Ranking minibinder variants against isopentenyl phosphate kinase

The target was a bacterial isopentenyl phosphate kinase, an enzyme that phosphorylates an isoprenoid precursor. Its binding site was built mainly from helices and loops and mixed charged and polar side chains with glycine-rich stretches.

Target sequence: MIVFIKFGGSVITDKQQQERADIDTIRQLAEELRQALDAARDLCVIVGHGSGSFGHVYAQRYGIHRGLAPDDDWMGFALTSGAALRLNRIVVDELLAAGIPALALQPSTTLLARGGRLVHWETGSLERALERRMVPVIHGDVAFDDVQGSAIISTEQLLAHLATLPTLRPARIVLVGEAGVYTADPRINPQAERIARIDRRNIANVLAGAGGSHGVDVTGGMRSKVELMWQLVQTVPGLQVYLIGPKPGSLKRALLGDDTVEGTVIVGG

Starting sequence of the 77-residue helical minibinder: KELTKEEINLLESLEFYFGLFLEDNNGTQEQLEEAMDELYKLMREGEIKDYYDVVEMFAKLVGVDADEVFNFLDDQF

The two are predicted to dock like this:
Amino acid sequence: MIVFIKFGGSVITDKQQQERADIDTIRQLAEELRQALDAARDLCVIVGHGSGSFGHVYAQRYGIHRGLAPDDDWMGFALTSGAALRLNRIVVDELLAAGIPALALQPSTTLLARGGRLVHWETGSLERALERRMVPVIHGDVAFDDVQGSAIISTEQLLAHLATLPTLRPARIVLVGEAGVYTADPRINPQAERIARIDRRNIANVLAGAGGSHGVDVTGGMRSKVELMWQLVQTVPGLQVYLIGPKPGSLKRALLGDDTVEGTVIVGG
Amino acid sequence: KELTKEEINLLESLEFYFGLFLEDNNGTQEQLEEAMDELYKLMREGEIKDYYDVVEMFAKLVGVDADEVFNFLDDQF
């Protein structure tokens, strides 16, 4: 059984300091993954992680998402890629220290984009690592783009692409970030409730946003993420997507399919 | 003070993502424009100076938790 995980960049980095990893959180997530792998011998995992305080600063400084022209200085592309790699090294090393056979796989040297969308990704090494019961570790990265020169390809876009490959169809995708989707922003609305399940019955309401009549009606910045994952569960048979927080125990429970985990599950039906 | 090239690049790049954030969160173009005007002013005055200052101040100006904006930006990467 294959499961994909995203460690959100803001979960594994210090939001207040450039290139400061949250080592304690990374270690906790690594330990929970090791415990899940020990508990489920048929479990195979791909880990992805966000860039957090590592890549965003360079990406924003150099406008990578807007695209670089052929005659531009491409140092910003290289610096952004390098920063993402430094975080990847830290994540992989903590997984290795926890006894997990993690393998770093740098996306920027193996993928191509067009108009900000991933169009090709050489995944042969990733597939071979899974066959050996290793854990591939990928991350959001810069990309060469056939239309705009350069682009950012998110971890979610990478995982969504892998989920459509017949050899890699996941049973679950677990996004570690905000602890679920809410009917309204719980920090400013005391009536906000966590939506435990998103399916065909309520997806239109979730994407429309609760309340709808005031300036910012925030569900944690989740609409685009929910929409992407909803399209994915409609395409990939039997896929469940878990949106959970980094609270100790939550990742392990989601990896083992425990429906009592604090968060939101998105299902195709 | 006059903004440096780096400060201008930062603000212009973040404005794009802040616009996407507000679209996702039922915000308005007017909110974006008002927030960006204030961010440019604060940067010229030296009250904010880097990526973290700008994101935190944006969150305050539009009435959201800064973690939500940081999480959104992470999802773009």

All structures and binding changes here came from a computational model judging predicted interfaces, and none was measured. Each round applied one or two mutations to the binder's parent sequence, meaning the best design up to that point. Mutations were carried forward only when the variant outranked that parent.

Round 1. Tyr17 to Ser was paired with Asp65 to Leu. Tyr17, in the binder's first helix, had rested against target Gln60 and His65, while the loop residue Asp65 had formed a salt bridge with target Arg187. With both mutations, the model suggested, the binder might well bind just as before. Ser17 hydrogen-bonded to target Gln60, and Leu65 lay against target Arg187 without the charge pairing. Each position kept a partner, which may explain the tolerance, although opposing effects could also have cancelled.

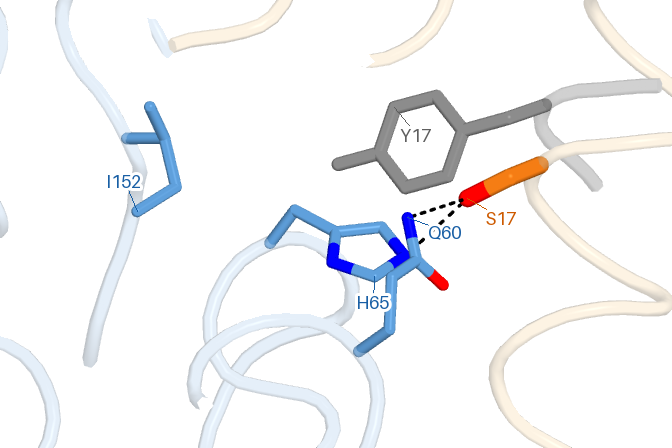
Tyr17 to Ser, with the old side chain in gray, the new one in orange, and target Gln60, His65 and Ile152 in blue. These views use one predicted model apiece and draw its polar contacts as dashes; the text follows the consensus of the predictions, so the two can differ.

Round 2. Glu12 to Val and Asp24 to Val changed the first helix. Glu12 had only grazed target Arg66, whereas Asp24 had hydrogen-bonded to target Arg223 and Ser224. Swapping in both valines was predicted to leave a far weaker binder. The variant could not be placed reliably on the target. Valine cannot make side-chain hydrogen bonds and suits helices poorly, so either effect may have contributed, but neither mutation was tested alone.

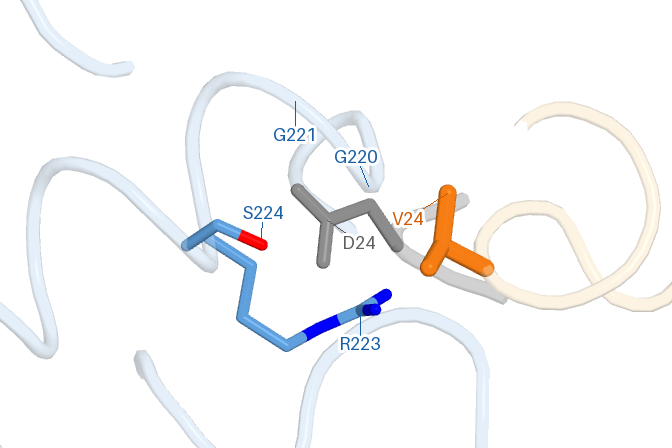
Asp24 to Val, shown with target Gly220, Gly221, Arg223 and Ser224.

Round 3. Asn26 to Tyr replaced a loop residue that had hydrogen-bonded to target Arg223. By prediction, the variant probably bound as strongly as the parent sequence. Tyr26 leaned on target Arg223, Ala208 and Gly209 and hydrogen-bonded to the backbone of the last two. Binder Asn25 lost its bond to target Gly221, so the new contacts may simply have replaced old ones.

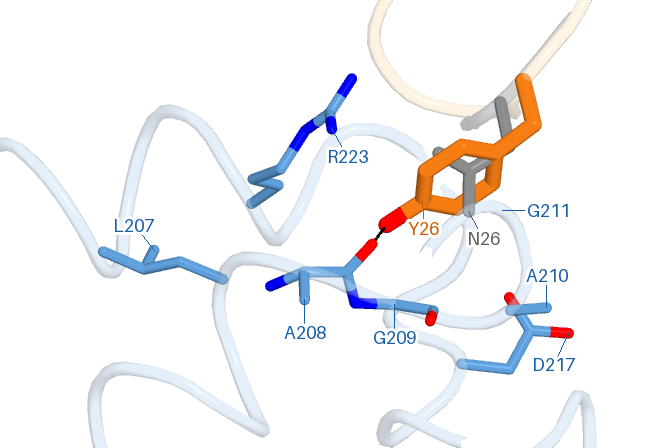
Asn26 to Tyr near target Ala208, Gly209 and Arg223.

Round 4. Phe77 to Arg altered the binder's last residue, which had nestled among target Ser51, Gly55, His56, Ala59, Thr80, Gly140, Asp141 and Ile152, with a backbone hydrogen bond to target Thr155. With arginine there, the binder was expected to bind far less avidly. No dependable bound arrangement emerged. A flexible, charged side chain was presumably a poor substitute for a flat, nonpolar ring in so enclosed a pocket.

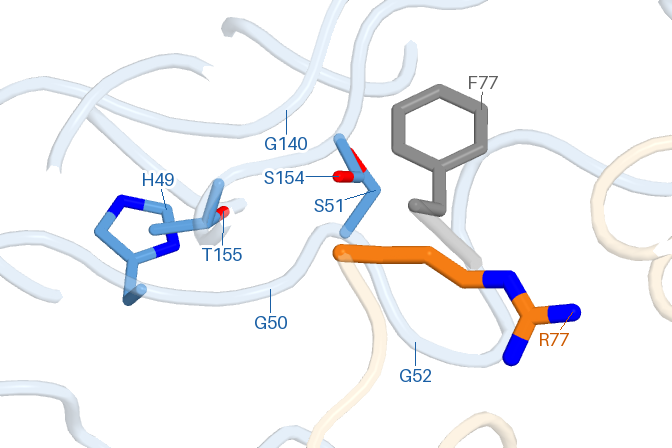
Phe77 to Arg among target Ser51, Gly140, Ser154 and Thr155.

Round 5. Leu73 to Ile fell in the fourth helix, where the leucine's backbone had hydrogen-bonded to target His56. Swapping in isoleucine left an equally good binder in the model. Ile73 only brushed target His56 and Gln60, but binder Asp74 gained a hydrogen bond to that histidine. This exchange, and the similar size and hydrophobicity of the two side chains, may have softened the change.

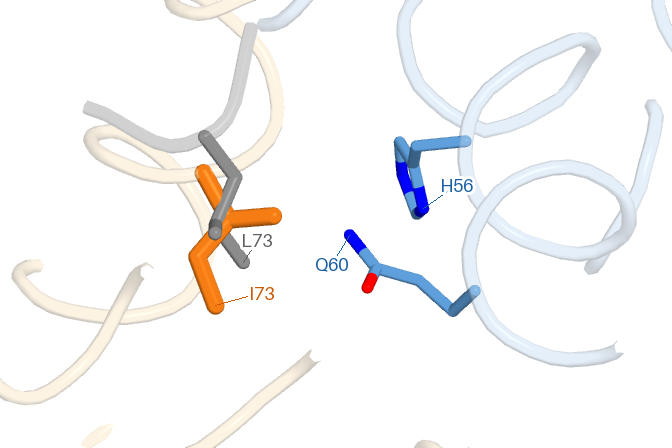
Leu73 to Ile beside target His56 and Gln60.

Round 6. Phe77 to Asn returned to the ring held between target residues such as His56, Ala59 and Ile152. The asparagine variant probably bound far less strongly, according to the prediction. The model found no convincing placement for it. Since a small neutral residue fared as badly as a long charged one, the likely common cause was the loss of the hydrophobic ring filling the pocket.

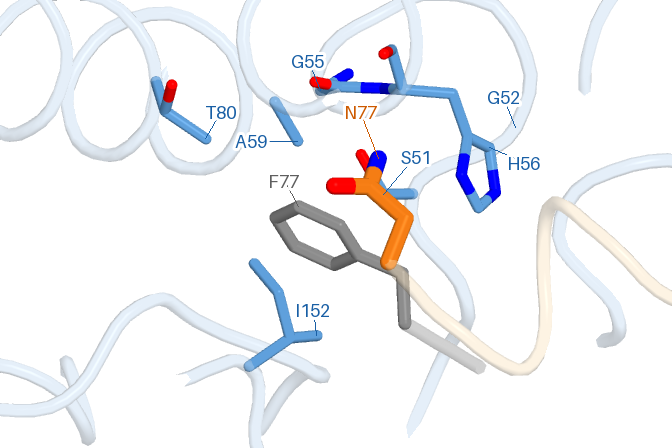
Phe77 to Asn, laid onto the parent's pose, with target Ser51, His56, Ala59, Thr80 and Ile152.

Round 7. Tyr52 to Gln removed a third-helix ring that had lain across target Lys15 through Gln18, Ser53 and Val57 and hydrogen-bonded to the backbone of target Gln18. With glutamine, the modelled binder might well bind just as before. Gln52 made only glancing contacts, while binder Phe72 settled against target Gly221. The contacts did not clearly explain why losing so much packing cost so little.

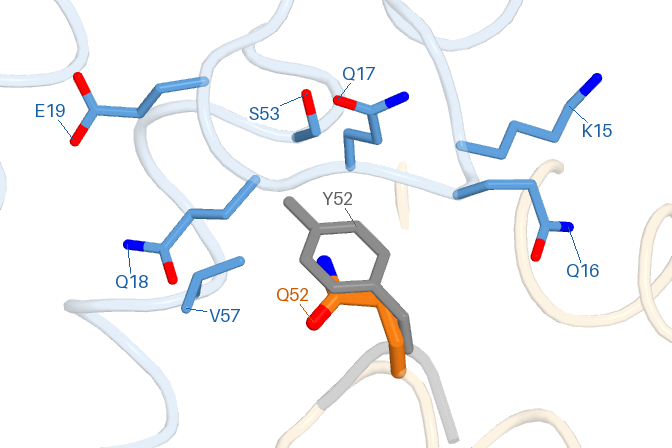
Tyr52 to Gln facing target Lys15 through Glu19, Ser53 and Val57.

Round 8. Gly63 to Glu added a side chain at a loop position that had made no consistent contact with the target. Swapping in glutamate was computed to leave an equally good binder. Glu63 found no lasting partner either, and probably sat too far from the target for its charge to matter.

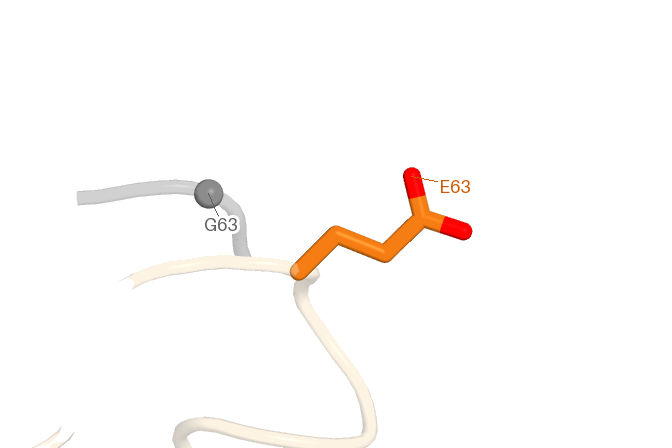
Gly63 to Glu, with no target residue near enough to be drawn.

Round 9. Glu68 to Ser shortened a fourth-helix residue that had touched target Val218 and formed a salt bridge with target Arg187, close to target Asp185. The serine variant probably bound more strongly, as modelled, and became the parent sequence. Ser68 hydrogen-bonded to both Asp185 and Arg187 of the target. A neutral hydroxyl can pair with either charge, so relief of the repulsion between two acids plausibly outweighed the lost salt bridge.

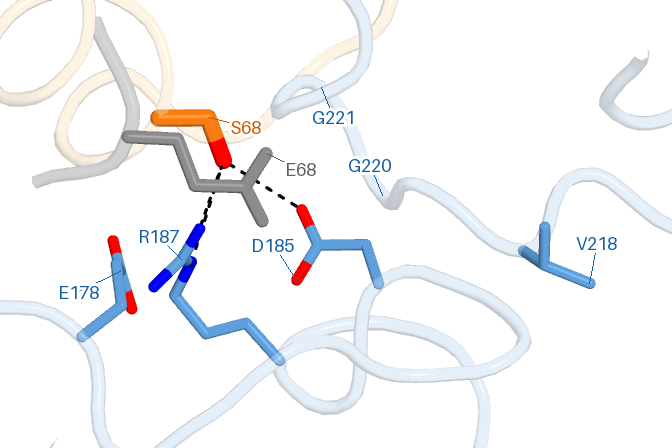
Glu68 to Ser beside target Asp185, Arg187 and Val218.

Round 10. Tyr51 to Gln, made with Ser68 in place, replaced a third-helix ring that had rested on target Val57 and Gln60. With this mutation, the binder was predicted to bind much as before. Gln51 scarcely reached those residues, and binder Glu6, Asn9 and Leu10 also lost contacts. These interactions apparently contributed little overall.

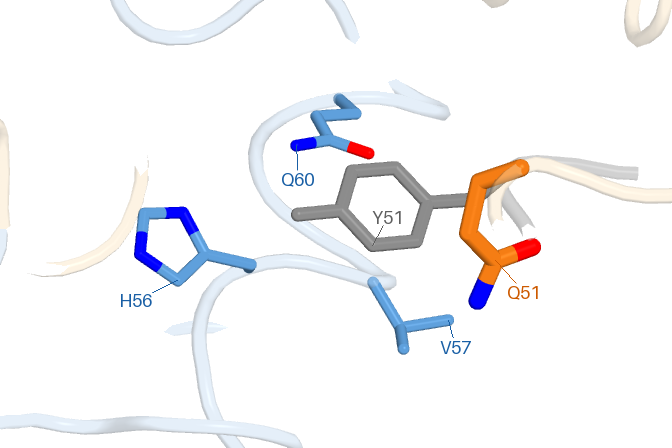
Tyr51 to Gln next to target His56, Val57 and Gln60.

Round 11. Tyr52 to Phe took the hydroxyl off a ring that had covered target Lys15 through Gln18 and Val57, with a hydrogen bond to the target's Gln18 backbone. Swapping in phenylalanine gave a stronger predicted binder, and the mutation joined Ser68 in the parent sequence. Phe52 lost that bond but kept the packing and reached target Ser53, while binder Asp74 gained a bond to the backbone of target Ser51. Perhaps the hydroxyl cost more to bury than its bond repaid. Glutamine would then have broken even by giving up both that burden and the useful ring.

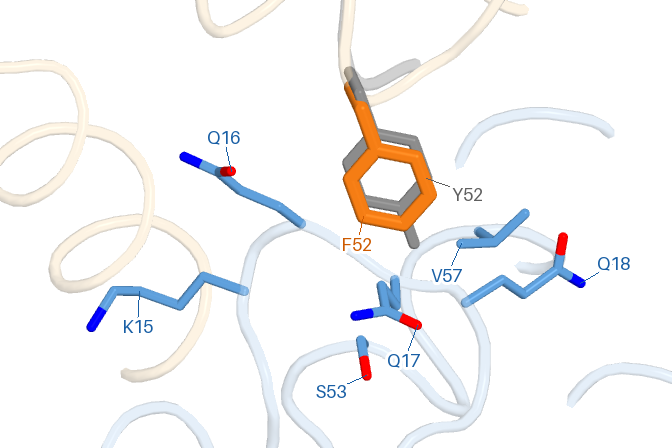
Tyr52 to Phe against target Lys15 through Gln18, Ser53 and Val57.

Round 12. Val64 to Tyr enlarged a loop residue that had lightly touched target Ile188. In the calculation, the variant probably bound as strongly as its parent. Tyr64 merely skimmed target Asp185, suggesting that the extra bulk found no surface to settle on. A new hydrogen bond from binder Glu56 to target Gln16 brought no evident benefit.

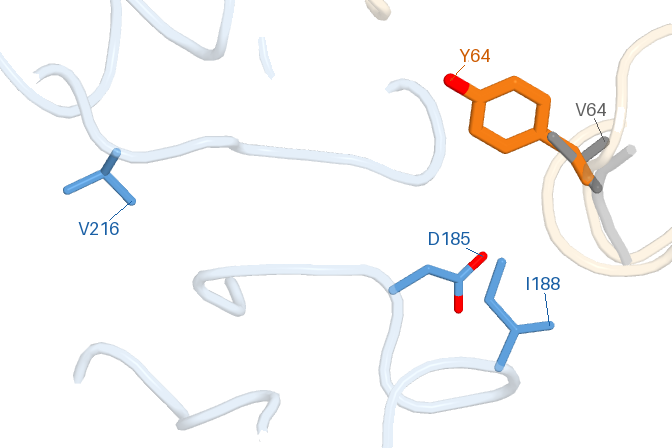
Val64 to Tyr, shown with target Asp185, Ile188 and Val216.

Round 13. Glu23 to Asp trimmed a first-helix residue whose backbone had hydrogen-bonded to target Arg223. With aspartate, the binder might well bind just as before, the model indicated. The same bond persisted, and because it came from the main chain, side-chain length probably mattered little.

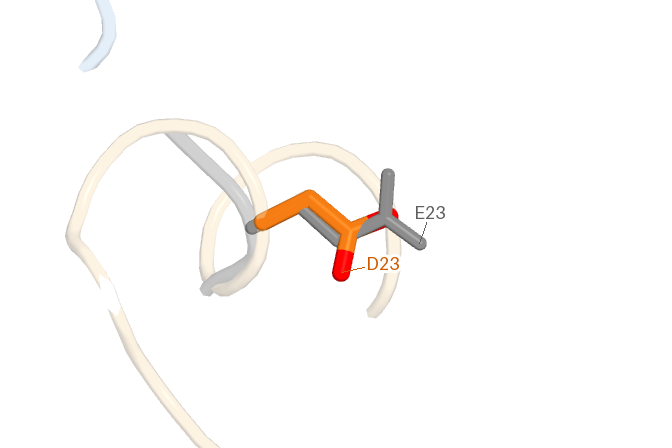
Glu23 to Asp, with no target residue close enough to appear.

Round 14. Phe16 to Ile changed a first-helix residue that had leaned on target His65. Swapping in isoleucine was expected to leave an equally good binder. Ile16 kept that contact and also reached target Arg66, so this patch seemed to accept an aliphatic side chain as readily as a ring.

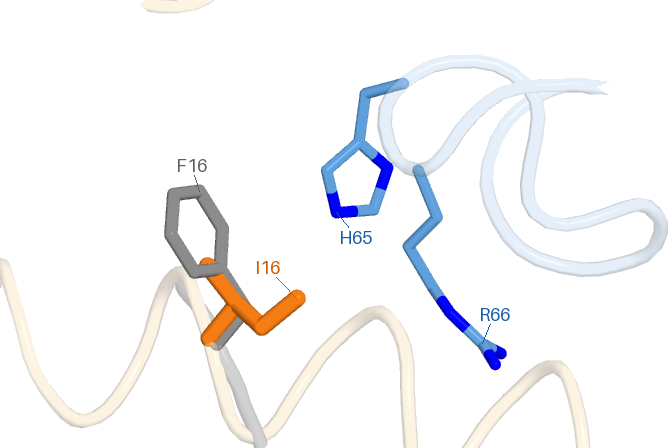
Phe16 to Ile alongside target His65 and Arg66.

Round 15. Asn26 to Gly removed the loop side chain that had hydrogen-bonded to target Arg223. The glycine variant probably bound as strongly, going by the prediction. Gly26 made only faint contact with target Ala210, and binder Asn71 gained packing against target Glu178. With both tyrosine and glycine tolerated, the asparagine's bond appeared dispensable.

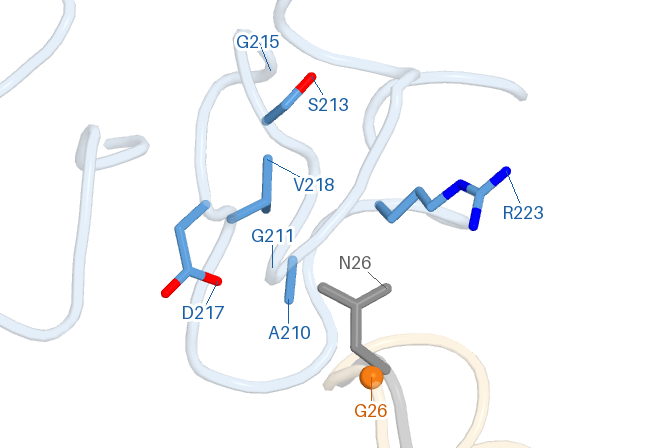
Asn26 to Gly near target Ala210, Asp217 and Arg223.

Round 16. Leu73 to Pro revisited the fourth-helix position whose backbone had bonded to target His56. With proline, the binder was predicted to bind far less avidly. No trustworthy complex could be modelled. Isoleucine had lost the same bond without penalty, so the likelier cause was structural. Proline lacks an amide hydrogen and may have distorted the helix that positioned binder Asp74, Asp75 and Phe77.

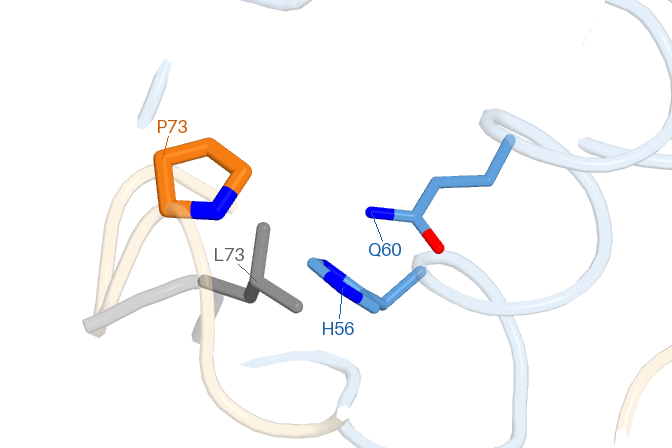
Leu73 to Pro, shown with target His56 and Gln60.

Round 17. Glu56 to Asn came together with Asp65 to His. Glu56, in the third helix, had just reached target Gln16, and the loop residue Asp65 had lain against target Arg187. Swapping in the pair left a stronger binder by prediction, and both were kept. Binder Asn56 hydrogen-bonded to target Gln16, which binder Phe70 now also touched, and the new histidine spanned target Arg187 and Ile188. Either the added bond or the broader packing could have helped, and the two mutations were not tested separately.

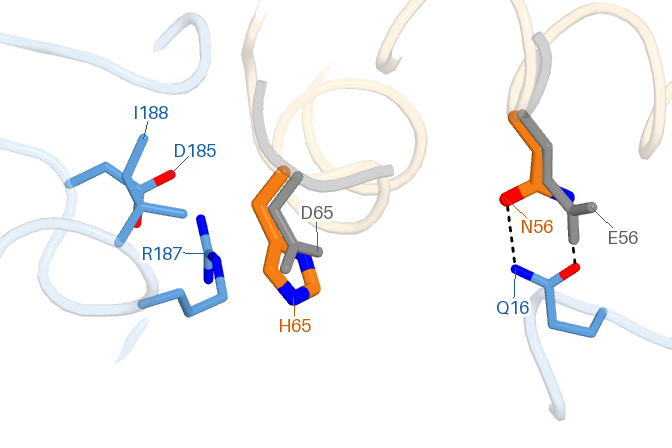
Asp65 to His and Glu56 to Asn, with target Gln16, Asp185, Arg187 and Ile188.

The best design overall came from round 17 and carried Tyr52 to Phe, Glu56 to Asn, Asp65 to His and Glu68 to Ser. It was predicted to bind far better than the starting design, and its interface was modelled with confidence.

Final sequence: KELTKEEINLLESLEFYFGLFLEDNNGTQEQLEEAMDELYKLMREGEIKDYFDVVNMFAKLVGVHADSVFNFLDDQF

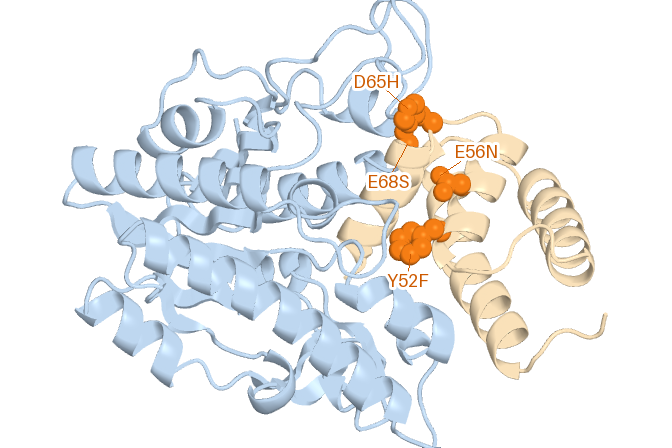
The final complex, with the target in pale blue, the binder in pale orange, and side chains that differ from the start as orange spheres.

The predictions favored a binder that anchored Phe77 in the pocket around target His56, Ala59 and Ile152, at the end of an unbroken fourth helix. They preferred a plain aromatic ring at binder position 52, across target Lys15 through Gln18, and a small, neutral hydrogen-bonding residue at position 68, facing target Asp185 and Arg187. Asparagine at binder position 56 and histidine at 65 were favored as a pair over the original acids.

The favored design also kept acids opposite the target's positive charges: binder Asp67 met target Lys15, binder Asp74 and Asp75 met target Lys6, and binder Glu12 met target Arg66. Binder Asp24 supplied hydrogen bonds to target Ser224. Positions 67, 74 and 75 were never varied, so their value was inferred from contacts alone. Binder positions 16, 17, 23, 26, 51, 63 and 64 tolerated the replacements tried without predicted gain. The predictions argued most strongly against a polar or charged residue at 77, proline at 73, and valines at 12 and 24 together.